# Substitution analysis of a nanobody designed against a mycobacterial secreted protein

The starting design was a nanobody (VHH) that sat against a secreted protein from Mycobacteriaceae, using the strand after its second hypervariable loop (CDR2), nearby framework residues and its third loop (CDR3). All structures and changes in binding described here came from computation, not experiment.

Target sequence: MRARFAAVRVCDVLRRIVTGLALGAAMLTTAGVASAQPPFDVNALPPVNPQPFAGTEGAWYSFGVPGGVTCVMDRQTGSYGCNGPLPGAPGGANVVTGWAGGPPGFGHADGPMYGATAEPLPLPPNTRMSFRTVSCGTDGVVTSCLNTLDRSGFVISPAGSYAF

Starting nanobody: EVQLVESGGGVVQPGGSLRLSCAASGFIPDPKQSSWVRQAPGKGPEWVSWISYDGSSKFYADSVKGRFTISRDNSKNTLYLQMNSLRPEDTALYYCARDRRSFPRFKPEYSSQGTLVTVSS

Structure prediction before any mutation:
């Protein structure tokens, strides 16, 4: 049994892309739909040593990204996610989570979900944090995570936050 | 040997409510992080809600926020999902999962077989 949240959403995006070909000039007005791709190749960024990001309880790597957002990668399973202000996220969500077998889902937590670290160690701009099949990186403004197992992930940015 | 047994599913009209329960049938040494997962016919599984081992933190998928409430009673080793304002798209097999990890995972330590919730006129 597997969680496949974004299989439906991916199909919807593809149908919109096909329909949008007849409205090519109007594609700019549907920001985020046809471009369910990260704005940069996370795996082209130089990796960091993940050990400084391991918490005292050792369950996951935890790191800060722009906008007051904390991200984690589960050191046992490779599940991953971010919690904090997510500009433009669906339904005003403050959590995005990903795992093997499907695109990430957005949701709502009533408090810090990922270890409650108020000041996580920042991920340096223009580097990536990688563990197993998951990589996250930031250019100092936009943050993206990618799971190479199924090419799913998410983007967190001032222009909008979305899953792919 | 521990089994998770859920109950409370059934058929309900749109706008109605159901309360799902998930109890362990054996001894679980420590409280675990817990979640509800649903799988609609012909679709993949969706994480609906999650609750920390002590109940201090909760998560809800966007599709159910404001309508569903997760809770737990550690003295009874039981997890609950109160589902209000039910919609036809909530029709799914619902099952519970428990794991010592802090957030939803692909392969939980324990999971139940599921209880069917049908929302239809």
């Amino acid at each position: 049994m597997r969680a496949r949240f974004a299989a439906v959403r991916v199909c919807d995006v593809l149908r919109r892309i096909v329909t949008g070909l007849a409205l090519g000039a109007a594609m700019l007005t549907t920001a985020g739909v046809a471009s369910a791709q990260p704005p940069f190749d996370v795996n082209a960024l130089p990796p960091v040593n993940p050990q400084p990001f391991a918490g005292t309880e050792g369950a996951w790597y935890s790191f800060g990204v722009p906008g007051g957002v904390t991200c984690v990668m589960d050191r046992q399973t490779g599940s991953y996610g971010c919690n904090g202000p997510l500009p433009g996220a669906p339904g005003g969500a403050n959590v995005v989570t990903g795992w093997a077998g499907g695109p990430p889902g957005f949701g709502h937590a009533d408090g810090p979900m990922y270890g409650a670290t108020a000041e996580p160690l920042p991920l340096p701009p223009n580097t990536r944090m990688s563990f197993r099949t998951v990589s996250c990186g930031t250019d100092g403004v936009v943050t993206s995570c990618l799971n190479t197992l199924d090419r799913s992930g998410f983007v967190i940015s001032p222009a909008g936050s979305y899953a792919f | 040997e521990v089994q998770l047994v859920e109950s409370g599913g059934g058929v309900v009209q749109p706008g109605g409510s159901l309360r799902l329960s998930c109890a362990a049938s054996g001894f679980i040494p420590d409280p675990k992080q817990s979640s509800w997962v649903r799988q609609a016919p012909g679709k993949g599984p969706e994480w609906v809600s999650w609750i920390s081992y002590d109940g201090s933190s909760k998560f809800y998928a966007d599709s159910v926020k404001g309508r569903f409430t997760i809770s737990r009673d550690n003295s009874k080793n039981t997890l609950y999902l109160q589902m209000n304002s039910l919609r036809p798209e909530d029709t799914a097999l619902y099952y519970c999962a428990r794991d010592r990890r802090s957030f939803p995972r692909f392969k939980p330590e324990y999971s139940s077989q599921g209880t069917l919730v049908t929302v239809s006129s």

Residues were numbered sequentially along each chain, without an antibody scheme, and belong to the nanobody unless marked as the target's.

Lys58, Tyr60 and Asp62 formed backbone-to-backbone hydrogen bonds with target Asp110, His108 and Phe106, respectively. Alongside them, Phe59 lay against target Val95, Gly107 and Met113, while Trp47 met target Trp99 and Trp50 met target Met113. In CDR3, Arg101 formed a salt bridge with target Asp74, and Phe103 rested among target Val72, Ser79 and Tyr114.

Each mutant was built on, and compared with, the best design so far, termed the template.

## 1. Trp50→Ser, Ser56→Asn and Arg105→Asn

With Trp50→Ser, Ser56→Asn and Arg105→Asn, predicted affinity fell sharply. In the template, Trp50 covered target Met113, Arg105 leaned on target Thr77, and Ser56 grazed target Asp110. The mutant could not be placed reliably on the target. Shortening two large contacting side chains probably removed useful packing, although their effects could not be separated.

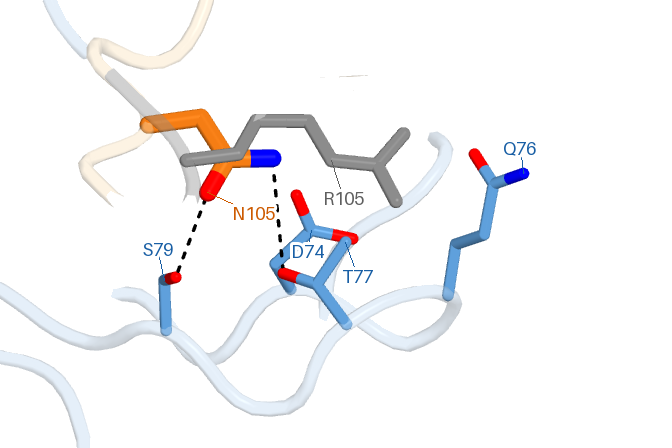
Arg105→Asn is shown with the old side chain in gray, the new one in orange, and target Asp74, Gln76, Thr77 and Ser79 in blue. Throughout, dashed lines are the polar contacts of just the one model drawn; the text counts only contacts that most of the models share.

## 2. Trp50→Tyr and Ser56→His

Pairing Trp50→Tyr with Ser56→His made the modelled interaction much weaker, and no dependable binding mode emerged. Tyrosine kept position 50 aromatic, but its smaller ring may have covered target Met113 less well than the indole did. The histidine introduced near target Asp110 could also have contributed.

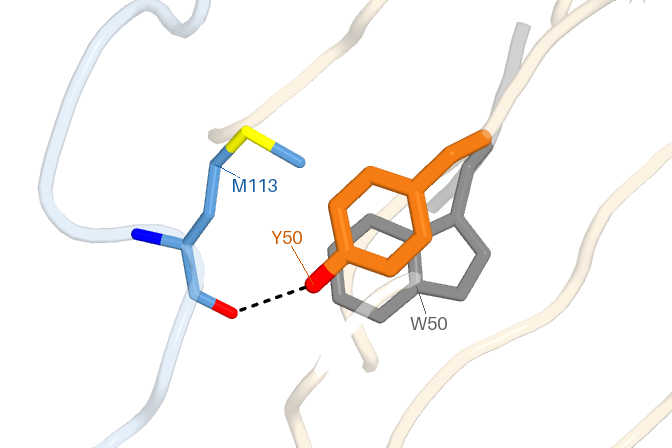
Trp50→Tyr is shown beside target Met113.

## 3. Lys58→Thr and Pro104→Thr

Lys58→Thr and Pro104→Thr together were computed to be highly unfavorable. Lys58 had bonded to target Asp110 through its backbone, whereas Pro104 had only brushed target Ser79. The mutant's placement was uncertain. Since neither original side chain made extensive contacts, a change in backbone conformation was a possible cause.

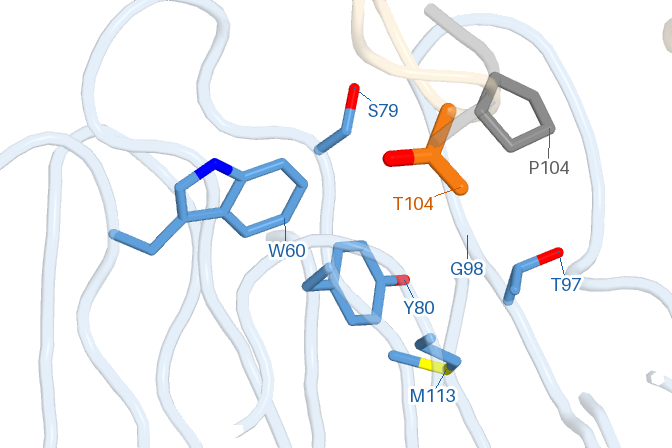
Pro104→Thr is shown with target Trp60, Ser79, Tyr80, Thr97, Gly98 and Met113.

## 4. Pro104→Val

On its own, Pro104→Val was expected to reduce affinity greatly. No convincing complex was obtained, a result that the marginal contact between Pro104 and target Ser79 did not explain. The proline ring restricts backbone rotation and may have held CDR3 in a shape that presented its neighbors to the target.

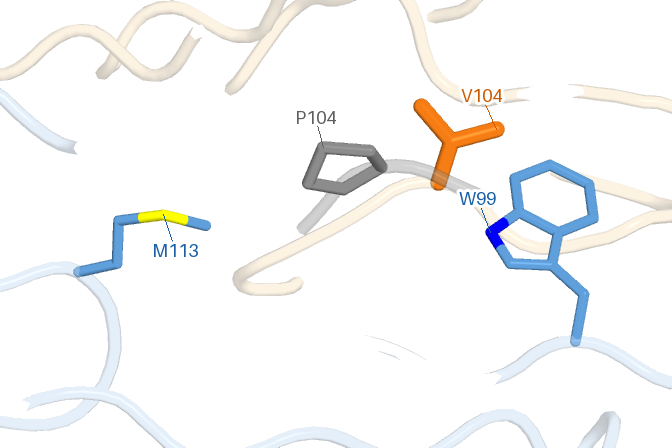
Pro104→Val appears with target Trp99 and Met113.

## 5. Phe59→Leu, Arg101→Asp and Phe106→Glu

The combination of Phe59→Leu, Arg101→Asp and Phe106→Glu lowered predicted affinity and left the binding orientation unresolved. Aspartate put a negative charge where Arg101 had paired with target Asp74, plausibly turning attraction into repulsion. Leucine also offered less surface than Phe59 to target Val95, Gly107 and Met113. The nanobody's Phe106 had made only faint contacts.

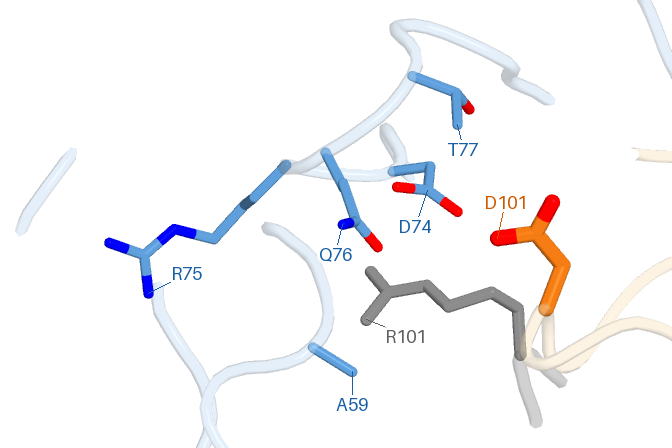
Arg101→Asp, with the mutant superposed on the template's pose, is shown near target Ala59, Asp74, Arg75, Gln76 and Thr77.

## 6. Arg101→Leu, Ser102→Leu and Phe106→Gln

When Arg101→Leu, Ser102→Leu and Phe106→Gln were introduced, the modelled interaction weakened. This mutant had no well-defined position on the target. Leucine could not reproduce the salt bridge from Arg101 to target Asp74, which suggested that the site favored a positive charge. Effects from Ser102 and Phe106, both only lightly engaged in the template, could not be excluded.

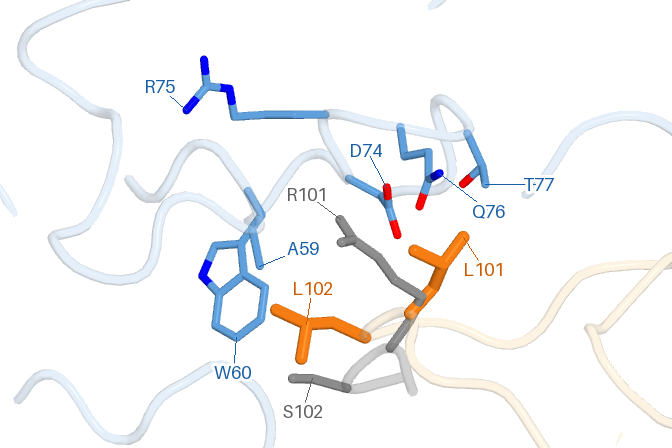
Arg101→Leu and Ser102→Leu, overlaid on the template's pose, appear with target Ala59, Trp60, Asp74, Arg75, Gln76 and Thr77.

## 7. Ser56→Arg, Phe106→Tyr and Lys107→Pro

With Ser56→Arg, Phe106→Tyr and Lys107→Pro, predicted affinity rose sharply. Where the phenylalanine had only skimmed the surface, Tyr106 lay against target Trp99 and made backbone hydrogen bonds to target Thr77 and Ser79. Pro107 rested on target Thr77, whereas the lysine had lacked a stable partner. Arg56, like the serine, scarcely reached target Asp110.

The new contacts suggested a better-seated CDR3, perhaps stiffened by proline, but no substitution was tested alone. This mutant replaced the starting design as the template.

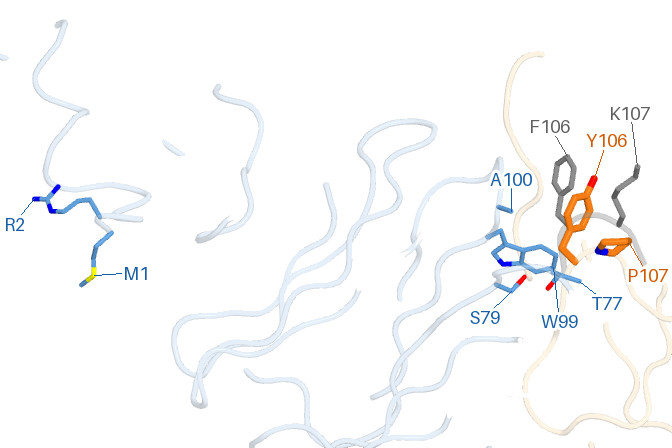
Phe106→Tyr and Lys107→Pro are shown with target Met1, Arg2, Thr77, Ser79, Trp99 and Ala100.

## 8. Gln33→Ser and Ser57→Asn

Gln33→Ser with Ser57→Asn was computed to be favorable. Ser57 had made glancing contact with target Asp110, and the longer asparagine settled against target Gly111, where the absence of a side chain allows close approach. Position 33 had no persistent target contact before or after. Elsewhere, Phe103 gained contact with target Trp60 and lost it with target Tyr80 and Gly81, so the benefit may have been partly indirect. Both substitutions were carried forward.

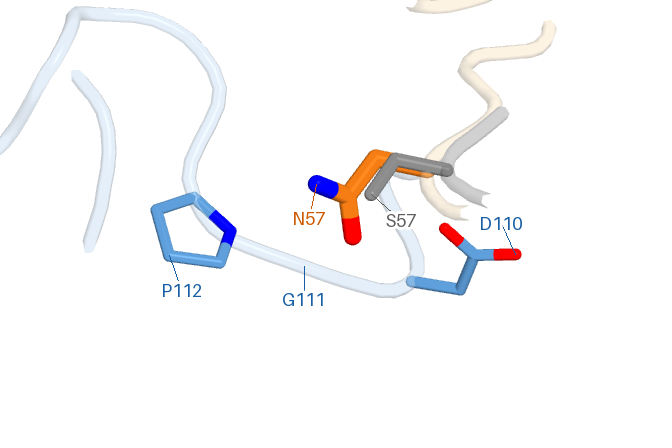
Ser57→Asn is shown beside target Asp110, Gly111 and Pro112.

## 9. Pro104→Phe and Tyr106→Phe

Introducing Pro104→Phe and Tyr106→Phe was expected to reduce affinity. Position 104 exchanged its contact with target Met113 for packing against target Thr97 and Tyr114 and a backbone hydrogen bond to target Ser79. Position 106 kept its contacts, and Lys65 gained a hydrogen bond to target His108.

However, Arg101 and Arg105 both lost their salt bridges to target Asp74, and Phe59 lost contact with target His108. The new packing apparently did not compensate, and the template was retained.

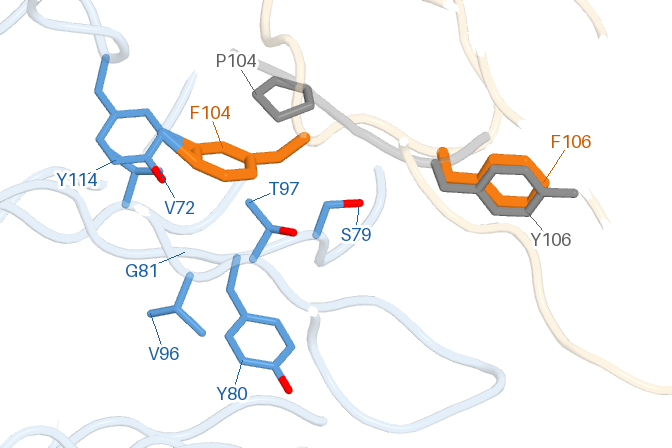
Pro104→Phe and Tyr106→Phe appear with target Val72, Ser79, Tyr80, Gly81, Val96, Thr97 and Tyr114.

## 10. Phe103→Tyr

The single substitution Phe103→Tyr strengthened the modelled interaction. The ring stayed against target Trp60, Val72, Asp74 and Tyr114, and the residue gained a hydrogen bond to target Asp74. Tyrosine probably suited this largely hydrophobic site because its hydroxyl could engage the carboxylate without disturbing the ring's fit. The mutant became the template.

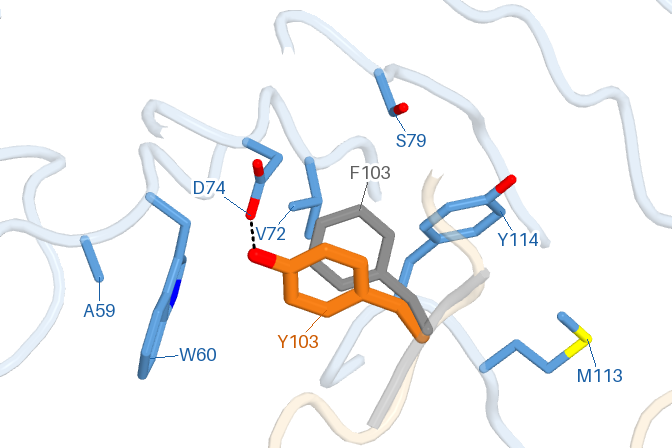
Phe103→Tyr is shown among target Ala59, Trp60, Val72, Asp74, Ser79, Met113 and Tyr114.

## 11. Tyr103→Trp

After Tyr103→Trp, predicted affinity fell. Tryptophan still touched target Trp60, Asp74 and Tyr114, but lost the contact with target Val72 and the hydrogen bond to target Asp74. The nanobody shifted, and Asn57 came away from target Gly111. The indole was probably too bulky to sit as the phenol had, and Tyr103 was kept.

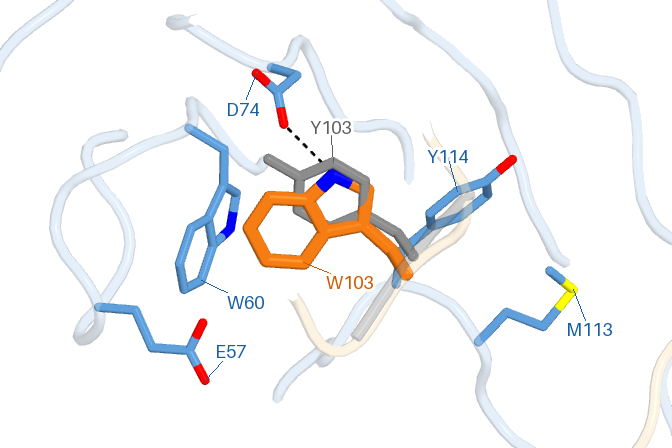
Tyr103→Trp, with the template superposed on the mutant's pose, appears with target Glu57, Trp60, Asp74, Met113 and Tyr114.

## 12. Ser102→Tyr, Arg105→Asn and Pro107→Gln

Together, Ser102→Tyr, Arg105→Asn and Pro107→Gln were computed to be strongly unfavorable, and gave no trustworthy complex. In the template, Arg105 formed a salt bridge with target Asp74, hydrogen-bonded to target Gln76 and, like Pro107, lay against target Thr77. A short, neutral asparagine was unlikely to sustain that network. Removing the proline, or enlarging Ser102 beside target Tyr114 and Gly115, may have added to the loss.

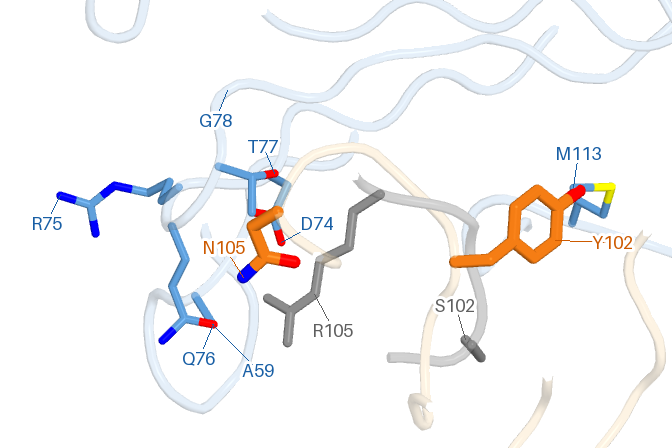
Arg105→Asn and Ser102→Tyr, overlaid on the template's pose, are shown with target Ala59, Asp74, Arg75, Gln76, Thr77, Gly78 and Met113.

## 13. Tyr103→Glu

Tyr103→Glu caused a steep fall in predicted affinity, and the mutant's position could not be established. Glutamate lacked the ring that had fitted against target Trp60, Val72 and Tyr114. It would also have brought a second carboxylate close to target Asp74, so lost packing and charge repulsion probably acted together.

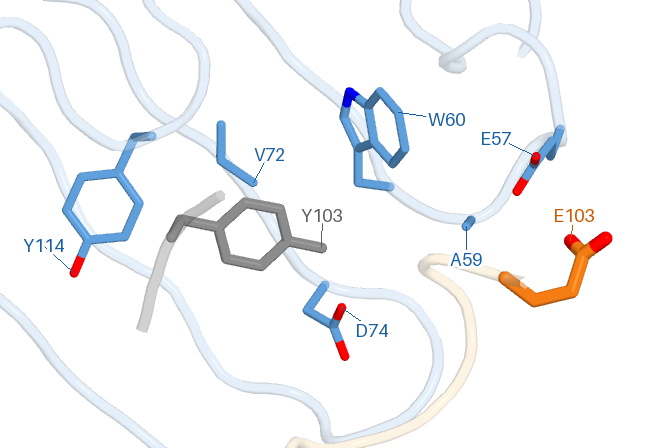
Tyr103→Glu, superposed on the template's pose, appears with target Glu57, Ala59, Trp60, Val72, Asp74 and Tyr114.

## 14. Arg101→Gly

With Arg101→Gly alone, the modelled interaction became weaker. Arginine had lain against target Trp60, paired with target Asp74 and hydrogen-bonded to target Gln76, and glycine preserved none of these contacts. Tyr103 also lost contact with target Val72, as did Pro104 with target Tyr114. Arg101 therefore seemed to support the surrounding loop as well as engaging the target directly.

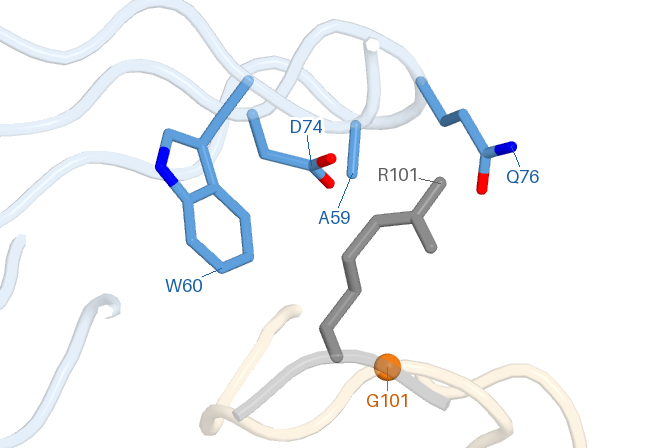
Arg101→Gly is shown with target Ala59, Trp60, Asp74 and Gln76.

## 15. Ser102→Thr, Arg105→Tyr and Tyr106→Arg

Combining Ser102→Thr, Arg105→Tyr and Tyr106→Arg was expected to reduce affinity severely. No reliable binding geometry was found. Exchanging the arginine and tyrosine preserved net charge, but removed a cation from beside target Asp74 and an aromatic ring from target Trp99. Their placement thus appeared to matter, although a contribution from Thr102 remained possible.

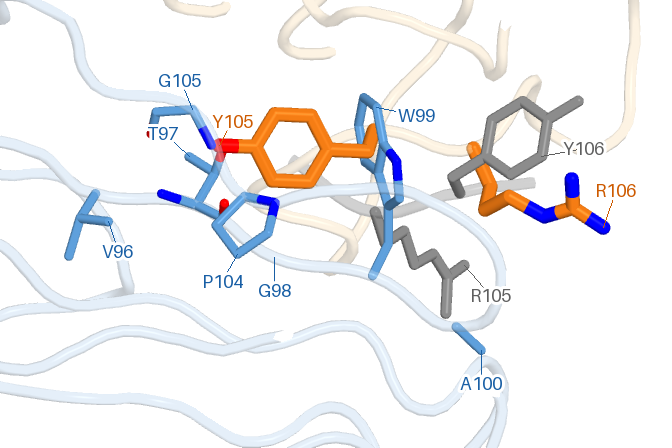
Arg105→Tyr and Tyr106→Arg, overlaid on the template's pose, appear with target Val96, Thr97, Gly98, Trp99, Ala100, Pro104 and Gly105.

## Final design and target preferences

Mutant 10 ranked highest, with predicted affinity far above that of the starting design and a confidently modelled interface. It carried Gln33→Ser, Ser56→Arg, Ser57→Asn, Phe103→Tyr, Phe106→Tyr and Lys107→Pro.

Final nanobody: EVQLVESGGGVVQPGGSLRLSCAASGFIPDPKSSSWVRQAPGKGPEWVSWISYDGRNKFYADSVKGRFTISRDNSKNTLYLQMNSLRPEDTALYYCARDRRSYPRYPPEYSSQGTLVTVSS

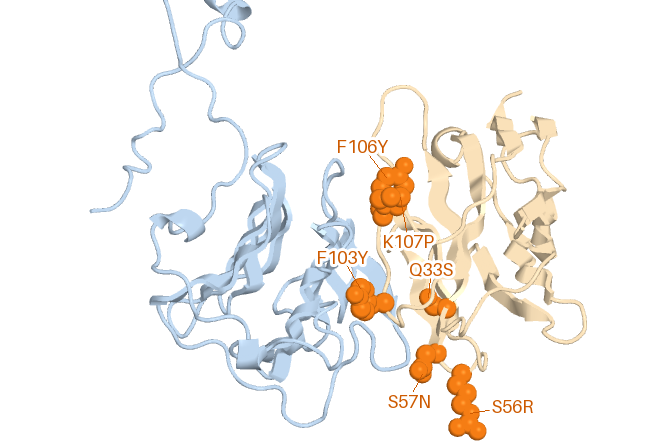
The whole final complex is shown with the target in pale blue, the nanobody in pale orange, and side chains that differ from the start as orange spheres.

The predictions favored a binder that engaged two regions of the target. In one, nanobody positions 58, 60 and 62 paired with the backbone of target residues 106 to 110. Trp47, Trp50 and Phe59 supplied large aromatic surfaces around target Met113, and Asn57 reached target Gly111. In the other, Arg101, Tyr103 and Arg105 surrounded target Asp74 with two positive charges and a hydroxyl-bearing ring. Tyr106 against target Trp99 and Pro107 against target Thr77 extended the CDR3 contact.

Single substitutions gave the clearest support for arginine at 101, tyrosine at 103 and proline at 104, while the evidence for Trp50, Asn57, Phe59, Arg105, Tyr106 and Pro107 came from combined changes. The predictions disfavored acidic residues near target Asp74, removal of either arginine that paired with it, a bulkier ring at 103, replacement of Pro104, and combinations that shrank the aromatic side chains around target Met113.